A phenylalanine, set just after a proline in a helix near the end of the chain, is the most distinctive residue of this site on a metal-sulfur cluster biosynthetic enzyme from Lactobacillaceae. The site also takes in the enzyme's first helix. The binder is a 113-residue nanobody, numbered sequentially rather than by an antibody scheme. All structures here are predictions, and every effect on binding is computed from them, not measured.

Target sequence: MDESQHNRIMAVLTTVIDPELRLDVVNLGFINQVTFDQSGLLVIKLDSATMGCPISAIIEALVKEALAVLPEVVSVRVEHVWQPQWAINHMSPFARMSLGLY

Starting nanobody: QVQLVESGGGLVQPGRSLRLSCAASGYSISYFPAAWYRQAPGKQRELVASIDGNGNTKYADSVKGRFTISRDNGKNTVYLQMNSLKPEDTAVYYCNVWGSKYWGQGTQVTVSS

Folding the sequences together gives this model.
Amino acid sequence: MDESQHNRIMAVLTTVIDPELRLDVVNLGFINQVTFDQSGLLVIKLDSATMGCPISAIIEALVKEALAVLPEVVSVRVEHVWQPQWAINHMSPFARMSLGLY
Amino acid sequence: QVQLVESGGGLVQPGRSLRLSCAASGYSISYFPAAWYRQAPGKQRELVASIDGNGNTKYADSVKGRFTISRDNGKNTVYLQMNSLKPEDTAVYYCNVWGSKYWGQGTQVTVSS
């Protein structure tokens, strides 16, 4: 994945807002890894706090919808990473303060 | 994976300035949250400054107005400009990217007469 592809993908991800926390998924520390191959497959690994969390499914759907605007992306696969488990220290300091978490 | 290398530390007199650099390789860190932490001997590591993917910044009260975090995505590098250095700023400074995922080895900053 070259720099230009990375930047376009990440710019889109910063527009994906968690509906309950009202912060973007990058600030919330949900993005574990982004990979994009020559076949047009984009894989987004999301950090999860719990296995099978319903919020993770909502975020997955929002991520897939947002990334559909990128013409070079043929398909989007979202994978959920449980280890290491998402924790508050994955959030940016801006996000922690926005939520009152010190 | 991502490799982070800090540089720019050293021994300086009080009131002087230093600029720390954190160069990333192996992966682009553009749009990911980045931060500088510091740890003085016998103390816990503390947040000094942070910048998120949207450019929002946050600073510890002890450094507000003196330190500035910034990034240069073209060089895949995060910076900490430290002005008006004080002896209490003496610590090992660590670069962190992607929340708790990637850390540098640290660079020593010593402020003393």

Each trial alters the template, the best design so far. The starting design has no reliably predicted binding position.

Trial 1 makes Tyr31Phe in CDR1, where the tyrosine has no dependable contacts to describe. The variant ranks higher and becomes the template. Phe31 lies against Asn7, Met10, Ala11 and Thr14 on the target's first helix. A flat, nonpolar ring plausibly suits this partly hydrophobic face, though the contacts do not explain why dropping the hydroxyl helps here.

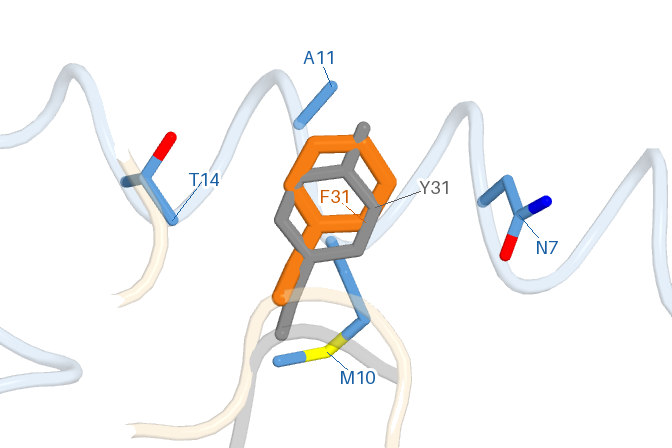
Tyr31Phe beside target Asn7, Met10, Ala11 and Thr14, with the old side chain gray, the new one orange and target residues blue. Only one of the repeated predictions is pictured each time, with dashes for its possible hydrogen bonds; the description keeps to bonds found in a majority of the models.

Trial 2 tests Phe32Leu, replacing a CDR1 ring that rests on target Met10. The change is predicted to be tolerated, without benefit, and the template stays. Leucine only grazes Met10, and nearby hydrogen bonds rearrange, suggesting that this ring contributes little.

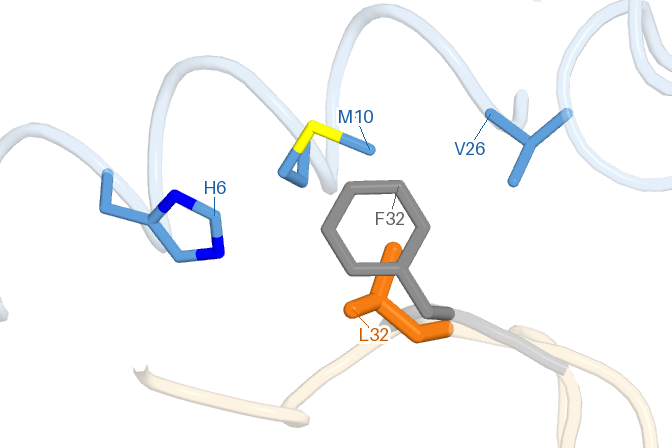
Phe32Leu with target His6, Met10 and Val26.

Trial 3 is Ser30Gln in CDR1. The serine hydrogen-bonds to target Asn7 and, through its backbone, to His6. The change is expected to reduce affinity sharply and is discarded. No reliable complex emerges; glutamine may be too long for a spot where the loop runs close to the helix.

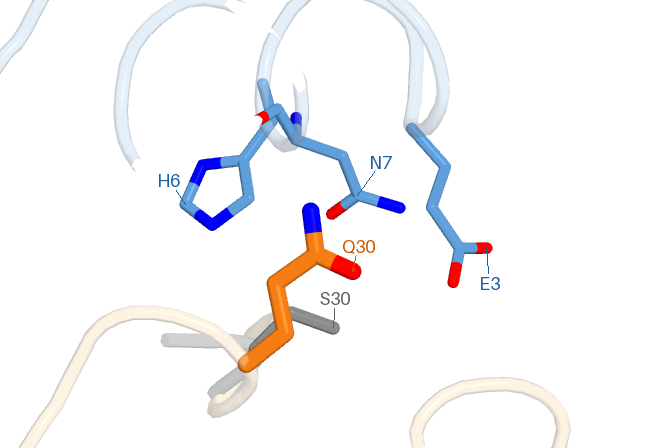
Ser30Gln, overlaid on the earlier design's pose, near target Glu3, His6 and Asn7.

In trial 4, Pro33Arg replaces a CDR1 proline that sits against target Ser92. The predicted effect is strongly negative, so proline stays. The nanobody has no settled placement, perhaps because a long, charged side chain fits poorly where a compact one stiffened the loop.

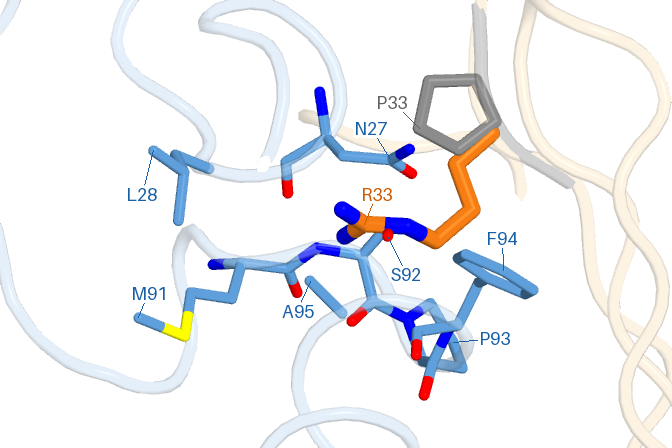
Pro33Arg, overlaid on the earlier design's pose, among target Asn27, Ser92, Pro93 and Phe94.

Trial 5 combines Ser28Tyr in CDR1, Thr57Met in CDR2 and Gly99Ser in CDR3. Ser28 touches and hydrogen-bonds to target His6, Thr57 grazes Phe94, and Gly99 brushes the stretch from His90 to Pro93. The set is predicted to boost binding greatly, and all three changes enter the template. Tyr28 spreads over target Asp2, Glu3 and His6 and hydrogen-bonds to the Glu3 backbone. Ser99 hydrogen-bonds to the backbone of target His90 and Ser92, while Met57 still only skims Phe94. Broader packing and new polar anchors are likely contributors, but their effects cannot be separated.

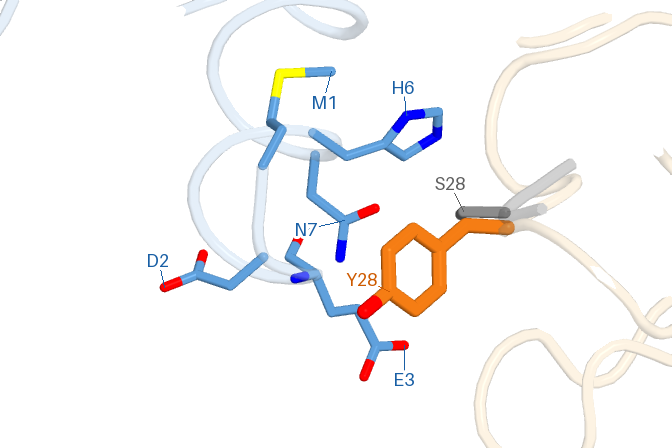
Ser28Tyr with target Asp2, Glu3 and His6.

Trial 6 pairs Tyr28Val with Phe31Leu, exchanging the rings that cover the target's first helix from Asp2 to Thr14. The pair is predicted to be severely damaging and is dropped. The model finds no dependable pose. Smaller aliphatic side chains probably cover the helix less well, though either change could be responsible.

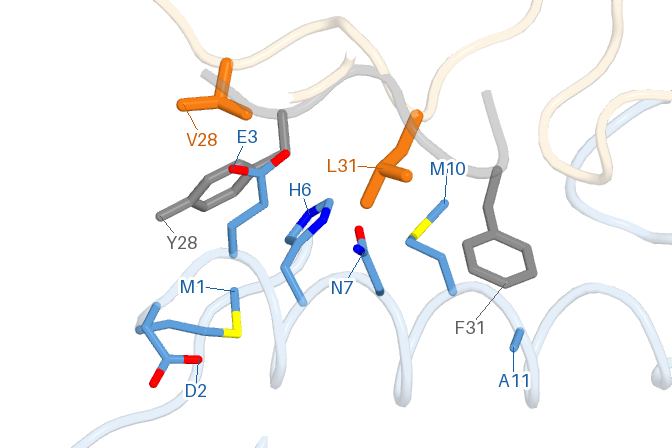
Tyr28Val and Phe31Leu along target Glu3, His6, Asn7, Met10 and Ala11.

Trial 7 makes Tyr27Arg and Tyr28Phe in CDR1. Both tyrosines touch target His6; Tyr27 hydrogen-bonds to it, and Tyr28 to the Glu3 backbone. This variant ranks far lower, leaving the template unchanged. Arg27 lies against target Gln33 instead, while Phe28 keeps its packing but lacks the hydrogen bond. Binder Ser30 also loses a bond to His6, so a disturbed grip around that histidine may be the cause.

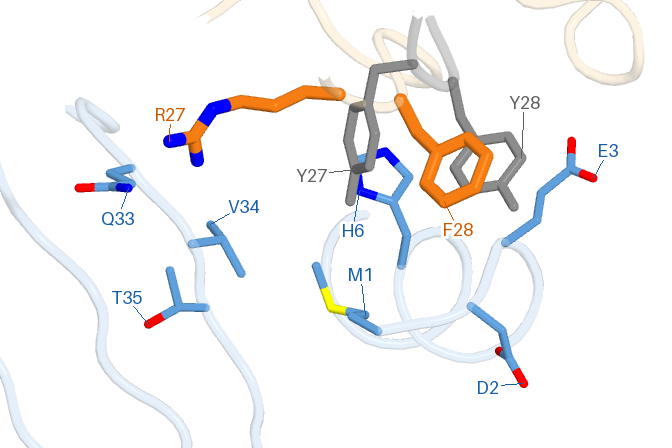
Tyr27Arg and Tyr28Phe near target Asp2, Glu3, His6 and Gln33.

Trial 8 joins Phe31Asn to Lys58Tyr in CDR2. Phe31 spans target Asn7 to Thr14, and Lys58 lies along Phe94, Met97 and Ser98. The pair is expected to reduce affinity and is not kept. Asn31 reaches only target Met10, and Tyr58 only Met97. Thinner packing at both places could explain the decline.

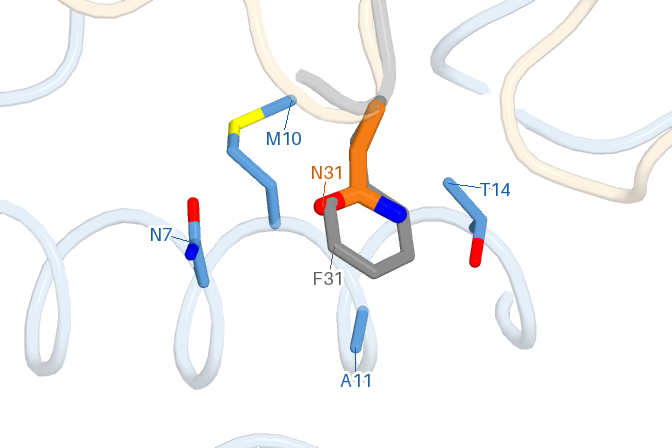
Phe31Asn facing target Asn7, Met10, Ala11 and Thr14.

Trial 9 introduces Tyr27Ser and Phe32Gln. Both original rings contact target His6, with Phe32 also reaching Met10. Together the changes are predicted to diminish binding greatly, and neither is retained. Ser27 has no lasting contact, Gln32 scarcely meets target Met10, and binder Ser30 loses a hydrogen bond to His6. Two polar replacements may leave the loop poorly supported.

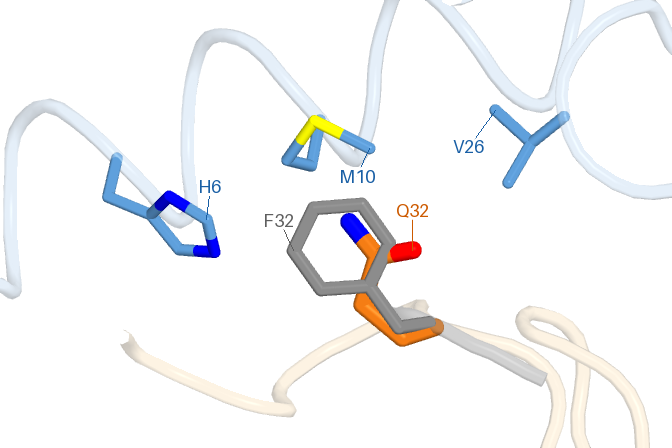
Phe32Gln with target His6, Met10 and Val26.

Trial 10 brings together Tyr28Asn, Asp52Thr and Lys58Asp. Tyr28 covers the start of the target's first helix. Asp52, in CDR2, hydrogen-bonds to target Asn27, touches Phe94 and sits near the like-charged Asp24, while Lys58 runs along Phe94, Met97 and Ser98. The predicted effect is strongly negative, and the template stands. With no trustworthy pose, the cause is uncertain, but losing a ring and putting a carboxylate against nonpolar surface could both hurt.

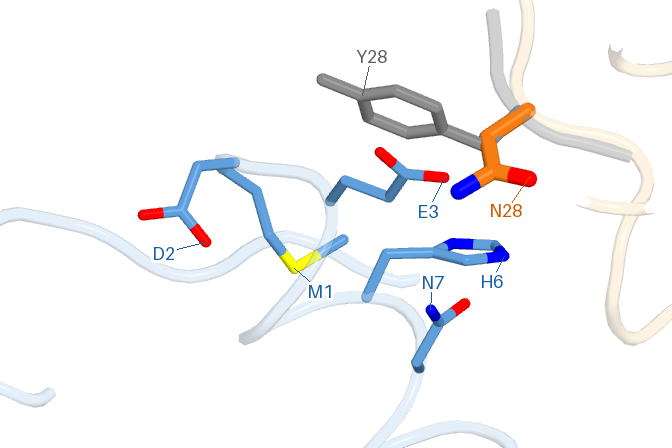
Tyr28Asn, overlaid on the earlier design's pose, by target Asp2, Glu3 and His6.

Trial 11 tests Phe31Thr with Ser50Phe. Phe31 rests on the helix face around target Met10, and Ser50, in CDR2, tucks against Pro93 and Phe94. The design ranks much lower and is set aside. It cannot be placed with confidence. Threonine may cover too little, or the new phenylalanine may crowd a snug position.

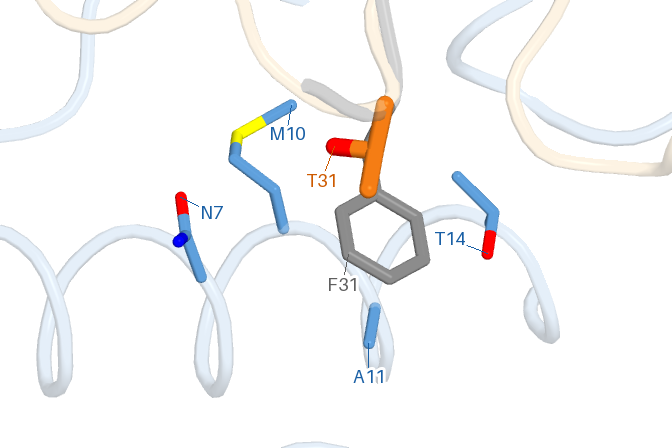
Phe31Thr opposite target Asn7, Met10, Ala11 and Thr14.

Trial 12 combines Lys58Leu with Ser100Asp in CDR3. The lysine touches target Phe94, Met97 and Ser98, and the serine hydrogen-bonds to the Asn89 backbone. The pair is expected to enhance affinity and is carried forward. Leu58 packs against target Pro93, Phe94 and Met97, while Asp100 touches and hydrogen-bonds to Asn89. An uncharged, branched side chain seems a natural match for that hydrophobic cluster, although the aspartate may contribute too.

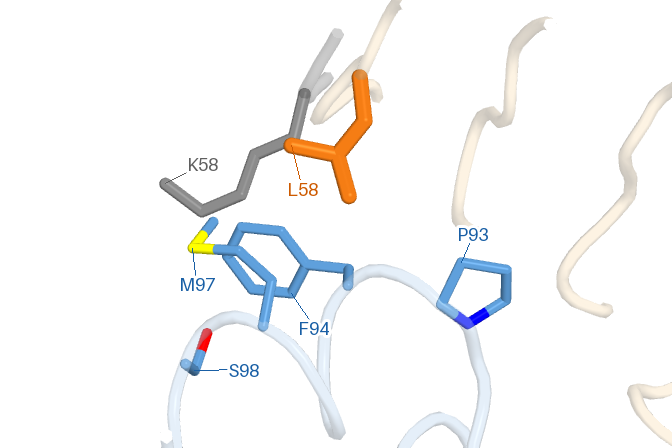
Lys58Leu with target Pro93, Phe94, Met97 and Ser98.

Trial 13 makes Phe31Val and Asp52Asn. Phe31 covers target Asn7, Met10, Ala11 and Thr14, and Asp52 hydrogen-bonds to Asn27. The combination is predicted to be highly damaging and goes no further. No convincing complex is found. Losing the ring fits the earlier pattern at position 31, but removing the charge at 52 may also matter.

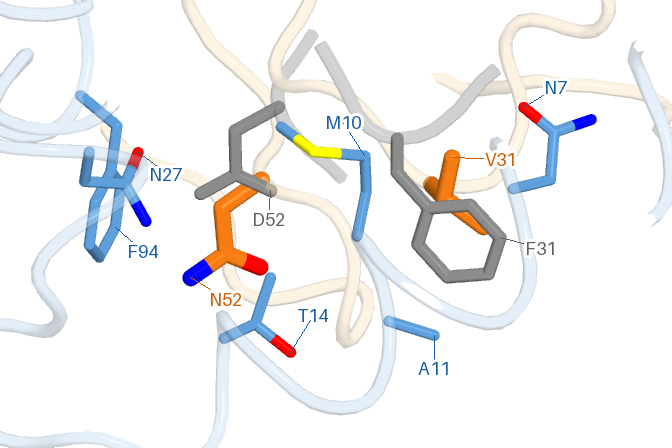
Phe31Val and Asp52Asn with target Met10, Ala11, Thr14, Asn27 and Phe94.

Trial 14 pairs Tyr27Leu with Phe32Leu. Tyr27 now touches target Met1 and His6 and hydrogen-bonds to the Val34 backbone; Phe32 touches His6 and Met10. The pair is predicted to be advantageous and becomes the template. Leu27 makes no persistent contact, and Leu32 rests on target His6. Binder Tyr28 trades its bond to Glu3 for one from its own backbone to His6. The loop may settle better, but the contacts give no clear explanation, and Phe32Leu alone was neutral in an earlier template.

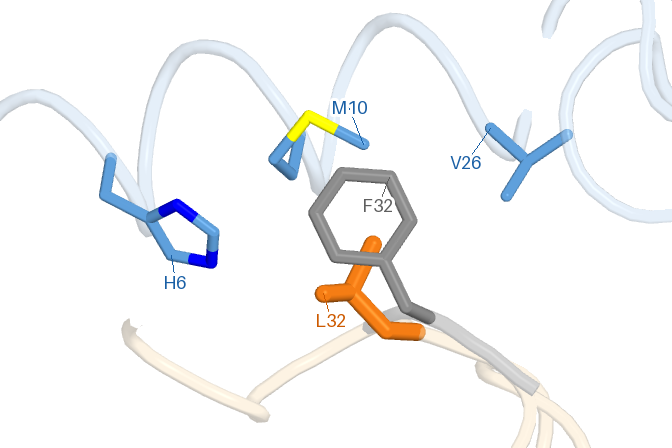
Phe32Leu beside target His6, Met10 and Val26.

Trial 15 is Tyr28Asp, replacing the ring that lies over target Asp2, Glu3 and His6. The change is predicted to diminish binding, so tyrosine remains. Asp28 touches target Glu3 and hydrogen-bonds to Asn7, while binder Ser30 and Leu32 lose their hold on His6. A short, negative side chain probably covers this acidic stretch poorly and may be repelled by it.

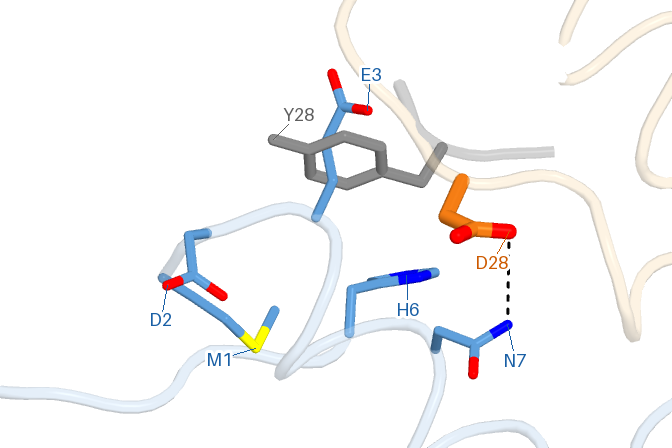
Tyr28Asp near target Asp2, Glu3, His6 and Asn7.

Trial 16 tries Phe31Tyr, restoring the hydroxyl to the ring on target Asn7, Met10, Ala11 and Thr14. The variant ranks about level, and the template keeps phenylalanine. Tyr31 touches the same residues, suggesting that the ring supplies the packing and that the hydroxyl's cost depends on the surrounding design.

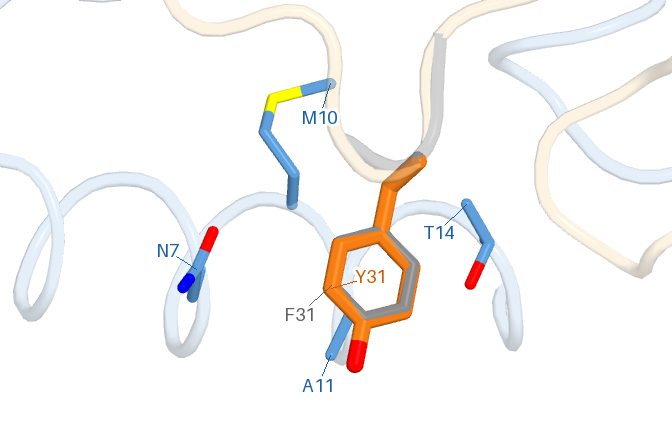
Phe31Tyr against target Asn7, Met10, Ala11 and Thr14.

The best design overall comes from trial 14. It ranks far above the start, has a confidently predicted interface, and carries Tyr27Leu, Ser28Tyr, Tyr31Phe, Phe32Leu, Thr57Met, Lys58Leu, Gly99Ser and Ser100Asp.

Final nanobody: QVQLVESGGGLVQPGRSLRLSCAASGLYISFLPAAWYRQAPGKQRELVASIDGNGNMLYADSVKGRFTISRDNGKNTVYLQMNSLKPEDTAVYYCNVWSDKYWGQGTQVTVSS

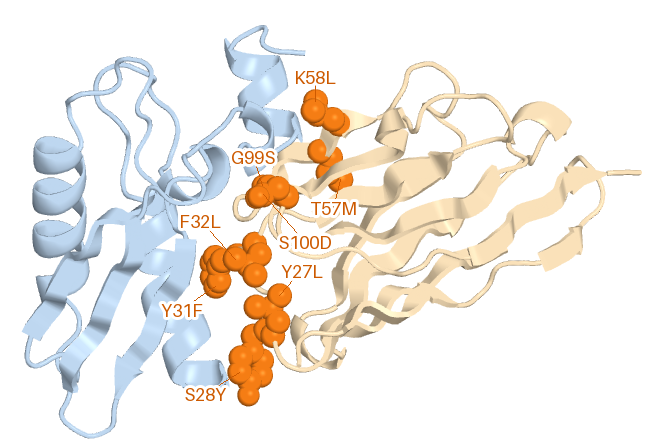
The whole final complex, with the target pale blue, the binder pale orange and side chains that differ from the start as orange spheres.

Against the target's first helix, the predictions favor aromatic rings at binder positions 28 and 31: tyrosine over Asp2, Glu3 and His6, and phenylalanine or tyrosine over Asn7, Met10, Ala11 and Thr14. Between them, a small serine at 30 hydrogen-bonds to target His6 and Asn7, and leucines at 27 and 32 work well together.

Across the rest of the site, the favored design keeps Pro33 against target Ser92, a small Ser50 against Pro93 and Asp52 bonded to Asn27. It places a hydrophobic Leu58 on target Pro93, Phe94 and Met97, with polar Ser99 and Asp100 along Asn89, His90 and Ser92.

The predictions argue against glutamine at 30, arginine at 33 and aspartate at 28, each tested alone. On evidence from combined changes only, they also disfavor nonaromatic residues at 31, polar or charged replacements at 27 and 32, a bulky ring at 50, and replacing Asp52.